# A nanobody against a DUF4262 domain-containing protein

The surface this nanobody covers is largely helical, mixing charged side chains with nonpolar patches. It belongs to a DUF4262 domain-containing protein from Bradyrhizobium. Every structure and every effect on binding described here comes from computation rather than measurement.

Target: MFRDFEWPIAQEEADEALLRNIRERGCHILTGGGDNENPPYAFSVGLALNYAQAEIIVFGMAPLQAARAIDTVCSRATFGKKFIDGDISSDVIPGRKACFVEVPVEFYEKYLGAALWFYQNWPEPFPCLQLVWSDSEGRFPWEAGFDPALRKDQPILRGVS

Starting nanobody: QVKLEESGGGSVQAGGSLRLSCAASGHTFSDYAMGWFRQVPGKEREGVARIYISDGDTWYADSVRDRFTISQDNAKNTVYLQMNSLKLEDTAIYYCTLVDLSLVGSDLNNFVWGQGTQVTVSS

Folding the sequences together gives this model.
């Protein structure tokens, strides 16, 4: 149903690379942050269109680790594995548990500009999940005992309204 | 620019084995993933196997798990797909792929496809 929406027209090489990757690979991955305002983050574009999988955003990881995590979700989606809000996985981020947490639409303009551009003719807001990683004891930021040194690395968007 | 050279396709009877090879050239990588997708005519491409070169971690489609093995030879920048116990439904065009995970910014994901190699399994 949503596969037939009108794709935007590329205006520069970065747009062309994004459209090519969505068409050929199944998703495109972008990075942002690492500045005074935000920790580093990465996010996907194309999973919702190609696999009915919510787009993924992850914070506080080195770009290589973030790209690998998102690539793992994309690879799983090619065979029909879908992650939804509340799911927990031990094999998306090596050595860590990860929890998928719905991203409120109010954060899309701040973090997901390229996804907003690609999905501009999509009839509904595209879905997005934050991939929230655990500390070394397997605890998430909302759990008692979560390592406080790691808290600043990943804002939990559902809890930051 | 990255170039992929793949080989090893062909015809085999059900239950047989084939080994695909894919060599990457034209770039030095610190971290990347390689793997295979396959496509049956009239259907969408689907992932088959993937390996993360830096640590050798692997991922397989459920339909090929325990029958296919992906492996690497880092000295040759080459990955192999050993396909055992082949079934009729494994008949497809197999495409080698590479994604460079070390990029930053809007042009992260340098994703490359091979030309494809036909695998045909007959009864």
């Amino acid at each position: 149903m949503f596969r037939d929406f009108e794709w935007p027209i590329a205006q520069e090489e970065a747009d062309e690379a994004l459209l090519r990757n969505i068409r050929e690979r199944g998703c495109h991955i972008l990075t942002g942050g690492g500045d005074n305002e935000n920790p580093p983050y990465a996010f996907s574009v194309g999973l919702a269109l190609n696999y009915a999988q919510a787009e993924i955003i992850v914070f506080g990881m080195a770009p290589l680790q973030a790209a690998r995590a998102i690539d793992t979700v994309c690879s799983r989606a090619t065979f029909g594995k879908k992650f939804i809000d509340g799911d927990i996985s031990s094999d998306v981020i090596p050595g860590r548990k990860a929890c998928f947490v719905e991203v409120p639409v109010e954060f899309y303009e701040k973090y997901l500009g390229a996804a907003l551009w690609f999905y501009q003719n999509w009839p509904e807001p595209f879905p997005c999940l934050q991939l929230v990683w655990s500390d070394s004891e397997g605890r998430f930021p909302w759990e008692a005992g979560f390592d406080p040194a790691l808290r600043k690395d990943q804002p939990i968007l559902r809890g930051v309204s | 620019q990255v170039k992929l050279e793949e080989s090893g396709g062909g015809s085999v009877q059900a239950g047989g084995s084939l080994r695909l090879s894919c060599a990457a050239s034209g770039h030095t990588f610190s971290d990347y993933a390689m793997g295979w997708f396959r496509q049956v005519p009239g259907k969408e491409r689907e992932g088959v196997a993937r390996i993360y070169i830096s640590d050798g971690d692997t991922w397989y489609a459920d339909s090929v798990r325990d029958r296919f093995t992906i492996s690497q030879d880092n000295a040759k920048n080459t990955v192999y797909l050993q396909m055992n116990s082949l079934k009729l439904e494994d008949t497809a065009i197999y495409y080698c792929t590479l994604v460079d995970l070390s990029l930053v910014g809007s042009d992260l994901n340098n994703f490359v496809w091979g030309q494809g190699t036909q695998v045909t399994v007959s009864s």

Residues are numbered sequentially along each chain, without an antibody numbering scheme. Every swap is made in the binder, on the current lead, meaning the best design so far.

## L108Y

Q: What does L108Y do in CDR3?

A: It is predicted to be neutral. L108 has no lasting contact with the target. Tyrosine lies against target I29 and makes a backbone hydrogen bond to target N21, yet these additions bring no clear gain, and the swap is not kept.

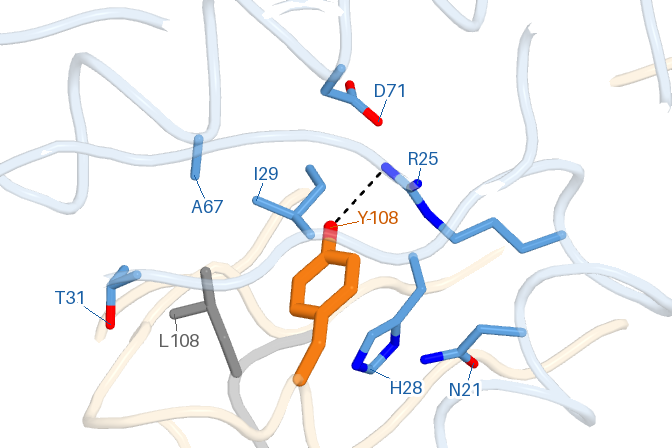
L108Y near target N21 and I29, with the old side chain gray, the new one orange and target residues blue. These views use one predicted model apiece and draw its polar contacts as dashes; the description keeps to bonds found in a majority of the models.

## L101N

Q: How does L101N, also in CDR3, fare?

A: Computed binding goes down sharply. Leucine rests against target L64, A67 and R68, while the mutant cannot be placed reliably. A polar amide is probably a poor partner for these side-chain carbons. Leucine stays.

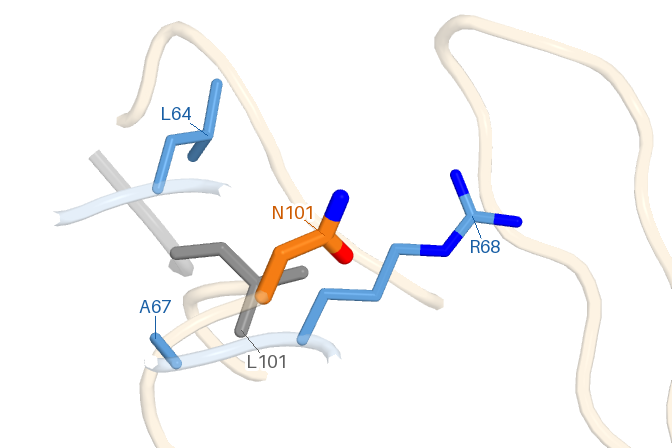
L101N laid onto the earlier pose, with target L64, A67 and R68.

## F111L

Q: What about F111L, at the end of CDR3?

A: The mutant ranks worse. Phenylalanine lies against target R25, and with leucine the binding mode is uncertain. A flat aromatic ring may suit arginine better than a branched chain does, so F111 remains.

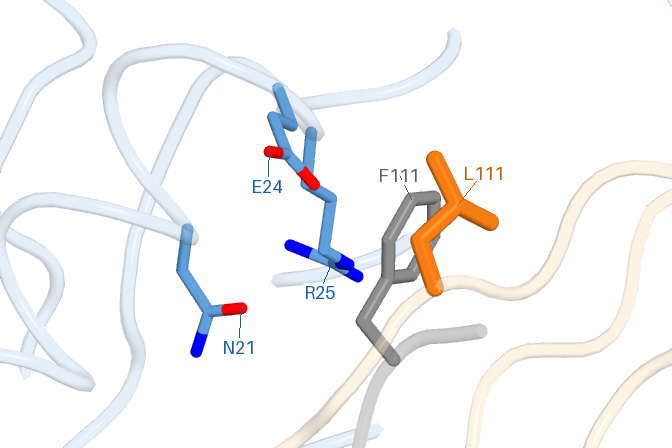
F111L with target N21, E24 and R25.

## R50N

Q: What follows from R50N in CDR2?

A: The swap is computed to be strongly unfavorable and is discarded. Arginine touches target D71 and forms a salt bridge with it. Asparagine yields no dependable model of the complex, plausibly because it lacks both the charge and the reach.

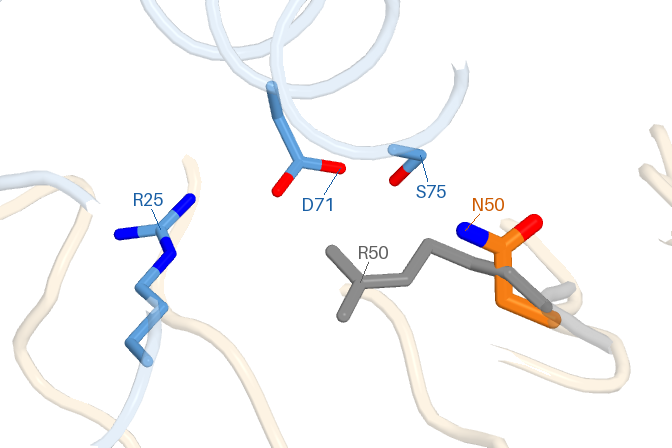
R50N laid onto the earlier pose, with target R25, D71 and S75.

## N109T

Q: How does CDR3 take N109T?

A: Computed binding goes down, so the swap is dropped. N109 makes a backbone hydrogen bond to target N21 and a hydrogen bond to target R25. The mutant's placement is uncertain, but branched threonine may not reproduce that geometry.

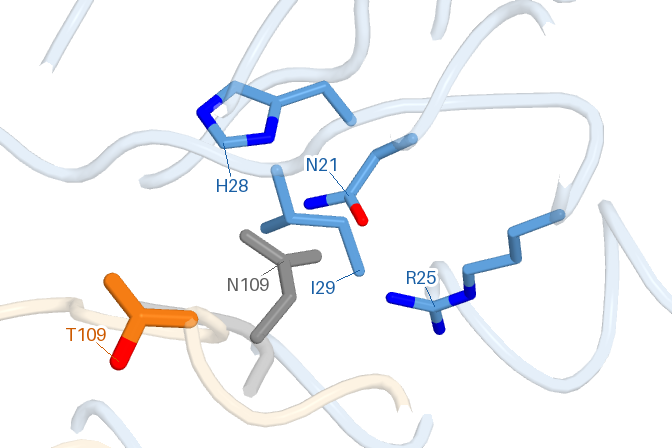
N109T laid onto the earlier pose, with target N21, R25, H28 and I29.

## D57N

Q: What happens with D57N in CDR2?

A: It is predicted to be strongly beneficial and becomes the current lead. The salt bridge from D57 to target R68 gives way to a glancing contact, while binder Y52 gains a hydrogen bond to the backbone of target T72. Binder D55 already pairs with R68, so removing a neighboring negative charge may let the loop settle. The contacts alone do not explain so large a gain.

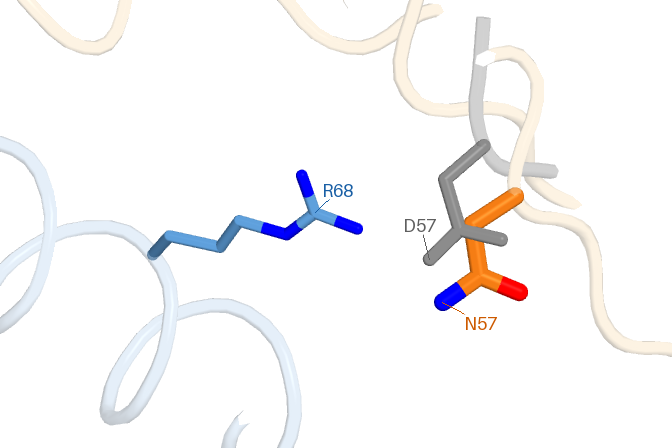
D57N with target R68.

## L101G

Q: What does L101G do?

A: It ranks far worse. In the current lead, L101 sits against target R68 and D71. Glycine gives no trustworthy placement, and probably leaves a gap while loosening the loop. Leucine is retained.

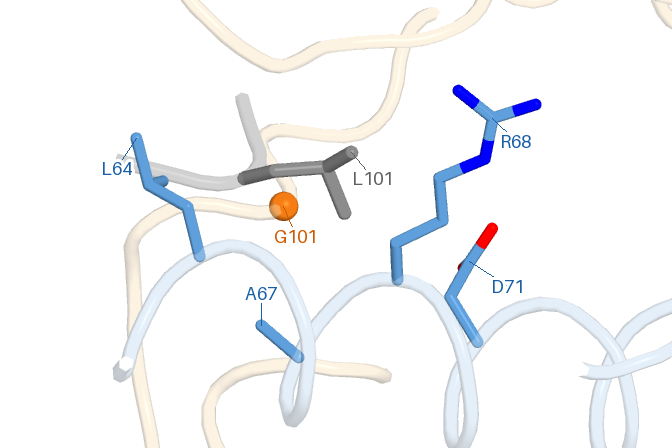
L101G laid onto the earlier pose, with target L64, A67, R68 and D71.

## G105Y

Q: And G105Y, further along CDR3?

A: Computed binding goes up sharply, and the swap is carried forward. Glycine offers only a backbone-to-backbone hydrogen bond with target I29. Tyrosine nestles among target I29, L30, T31, A42, P63 and A67, and hydrogen-bonds to the backbone of P63 and A67. It appears to fill a mostly nonpolar pocket between strands and a helix while satisfying its own hydroxyl.

Elsewhere, binder R50 now touches target S75 and binder D107 touches target A17, while binder V104 eases off target A67.

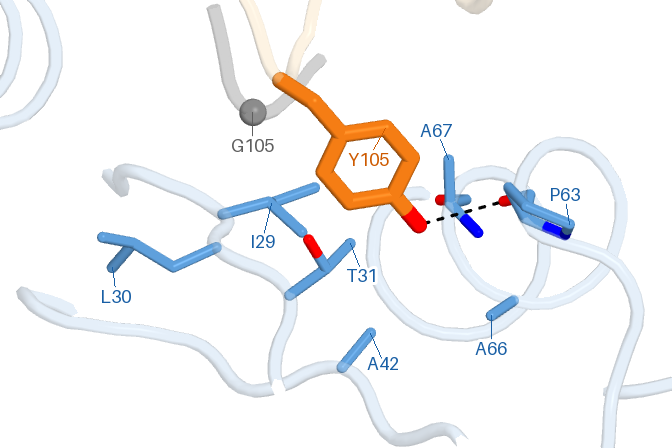
G105Y with target I29, L30, T31, A42, P63 and A67.

## L101M

Q: How does L101M compare?

A: It is computed to be unfavorable and is not kept. Leucine contacts target R68 and D71, whereas methionine contacts A67 and R68. Binder D107 gains contact with target A14, but binder D62 loses a salt bridge with target K81. Methionine preserves the nonpolar character, so leucine's branched shape may matter too.

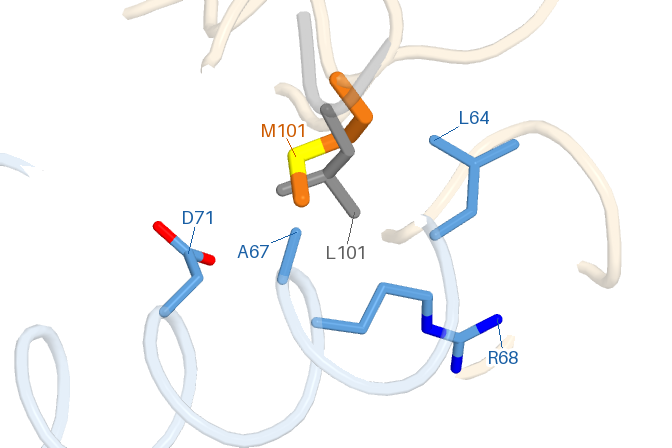
L101M with target L64, A67, R68 and D71.

## D55S

Q: What comes of D55S in CDR2?

A: The mutant ranks far worse, and aspartate stays. D55 forms a salt bridge with target R68, and with serine the model finds no convincing arrangement. With position 57 already neutral, this charge may be hard to spare.

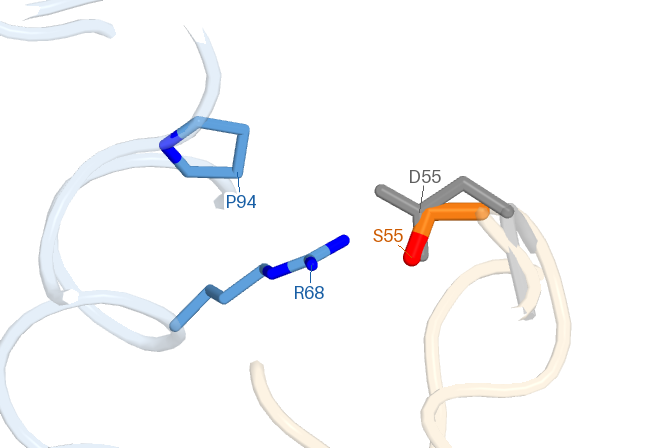
D55S laid onto the earlier pose, with target R68 and P94.

## W59N

Q: What is the effect of W59N in CDR2?

A: It is predicted to be beneficial, and this mutant becomes the current lead. Tryptophan leans on target R76 and F79. Asparagine keeps those contacts and adds a hydrogen bond to target S75, suggesting that a small polar group suits this spot better than bulk. Binder D107 also gains contact with target A14, and binder N110 hydrogen-bonds to target R25, so some of the gain may arise farther away.

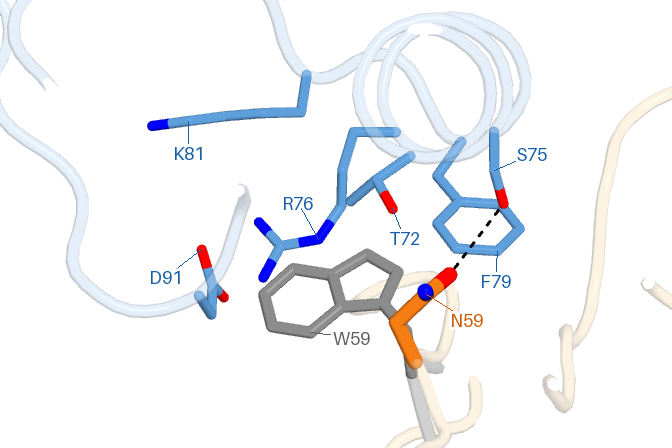
W59N with target S75, R76 and F79.

## L101E

Q: Where does L101E land?

A: It is predicted to be strongly deleterious and is set aside. Leucine now touches target A67, R68 and D71, while the glutamate mutant has no reliable placement. Although R68 is positive, a carboxylate here would probably be partly buried and close to the negative D71.

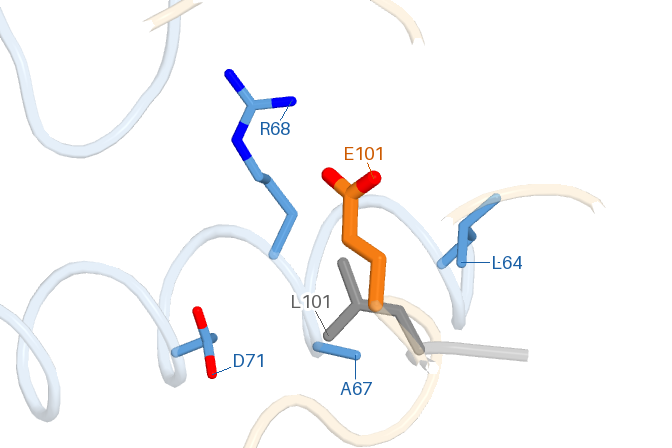
L101E laid onto the earlier pose, with target L64, A67, R68 and D71.

## V104N

Q: What does V104N do in CDR3?

A: Computed binding drops steeply, so valine stays. V104 only brushes target R25, H28, I29 and A67, and asparagine holds no lasting contact. Binder L103 moves against target I29 and A67, while binder Y105 loses target I29, L30 and T31. Valine may therefore help shape the loop that seats the tyrosine.

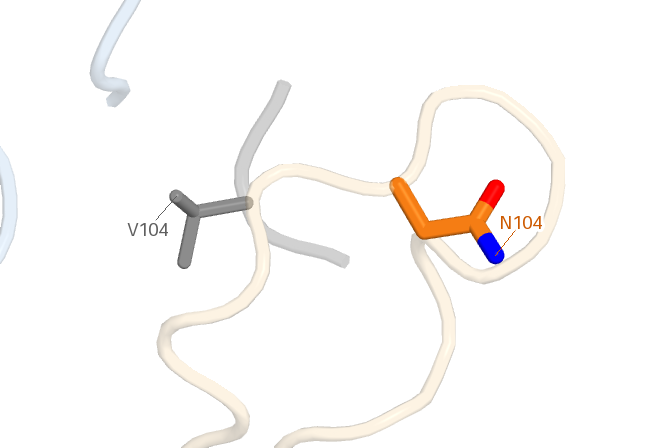
V104N, with the old binder laid onto the new pose and no target residue close enough to draw.

## D55F

Q: How does D55F fare?

A: It ranks worse and is not adopted. Phenylalanine lies against target R68 in place of aspartate's salt bridge. Binder D31 picks up a salt bridge with R68, and binder Y52 gains contact with target T72 and a hydrogen bond to the backbone of target D71. The ring seems to compensate partly for the lost charge, as serine does not.

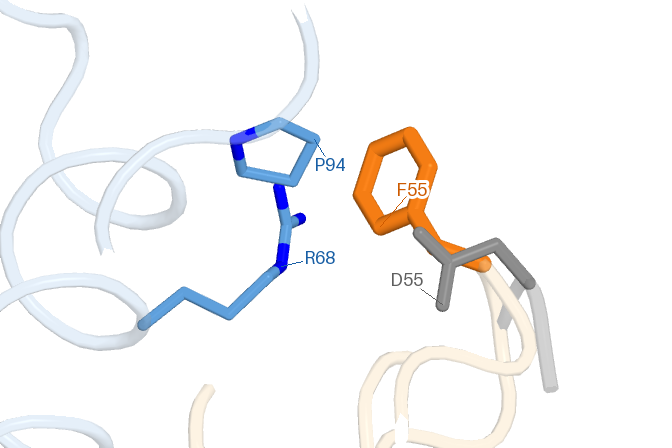
D55F with target R68 and P94.

## N110L

Q: What about N110L in CDR3?

A: The swap is computed to be strongly unfavorable and is discarded. N110 hydrogen-bonds to target R25, whereas leucine makes no persistent contact. Binder N109 takes over bonding to R25 and binder V104 meets target P63 and A67, but binder Y105 loses target I29, L30 and T31. The cost probably reflects this rearranged loop as well as the missing amide.

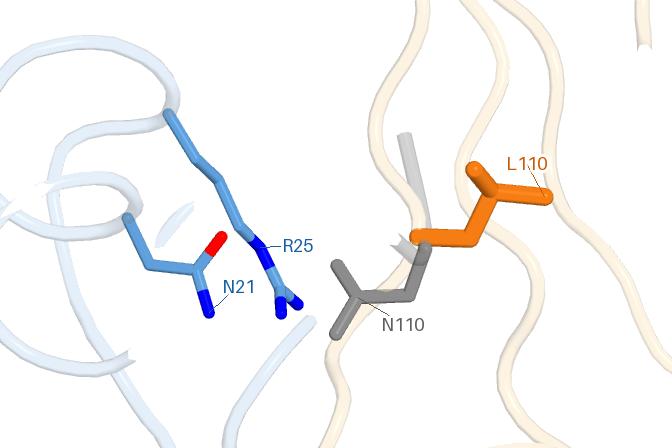
N110L with target N21 and R25.

## The resulting design

The best design carries D57N, G105Y and W59N. It ranks far better than the start, and its interface is predicted with confidence.

Final nanobody: QVKLEESGGGSVQAGGSLRLSCAASGHTFSDYAMGWFRQVPGKEREGVARIYISDGNTNYADSVRDRFTISQDNAKNTVYLQMNSLKLEDTAIYYCTLVDLSLVYSDLNNFVWGQGTQVTVSS

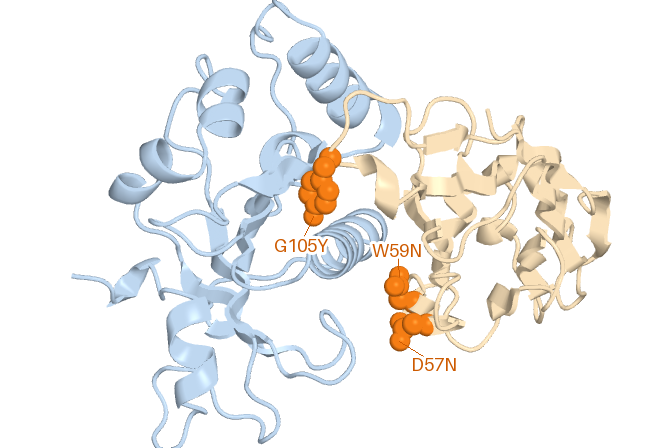
The whole final complex, target pale blue and binder pale orange, with side chains that differ from the start as orange spheres.

## What this target wants

In CDR3, the predictions favor tyrosine at binder position 105, filling the pocket by target I29, P63 and A67, with V104 and N110 apparently holding it there. They favor leucine at 101 against target A67, R68 and D71, an aromatic ring at 111 against target R25, and asparagine over threonine at 109.

In CDR2, they favor complementary charges: binder R50 for target D71, and binder D55 for target R68. Neutral asparagine is preferred at 57, and also at 59, where it bonds to target S75. Binder Y52 hydrogen-bonds to target D71 and T72, and framework F37 and A61 meet target T78 and F79, though none of these three is varied.

The predictions disfavor removing the charge at 50 or 55, placing polar residues or glycine at 101, and making nearby swaps that pull Y105 from its pocket.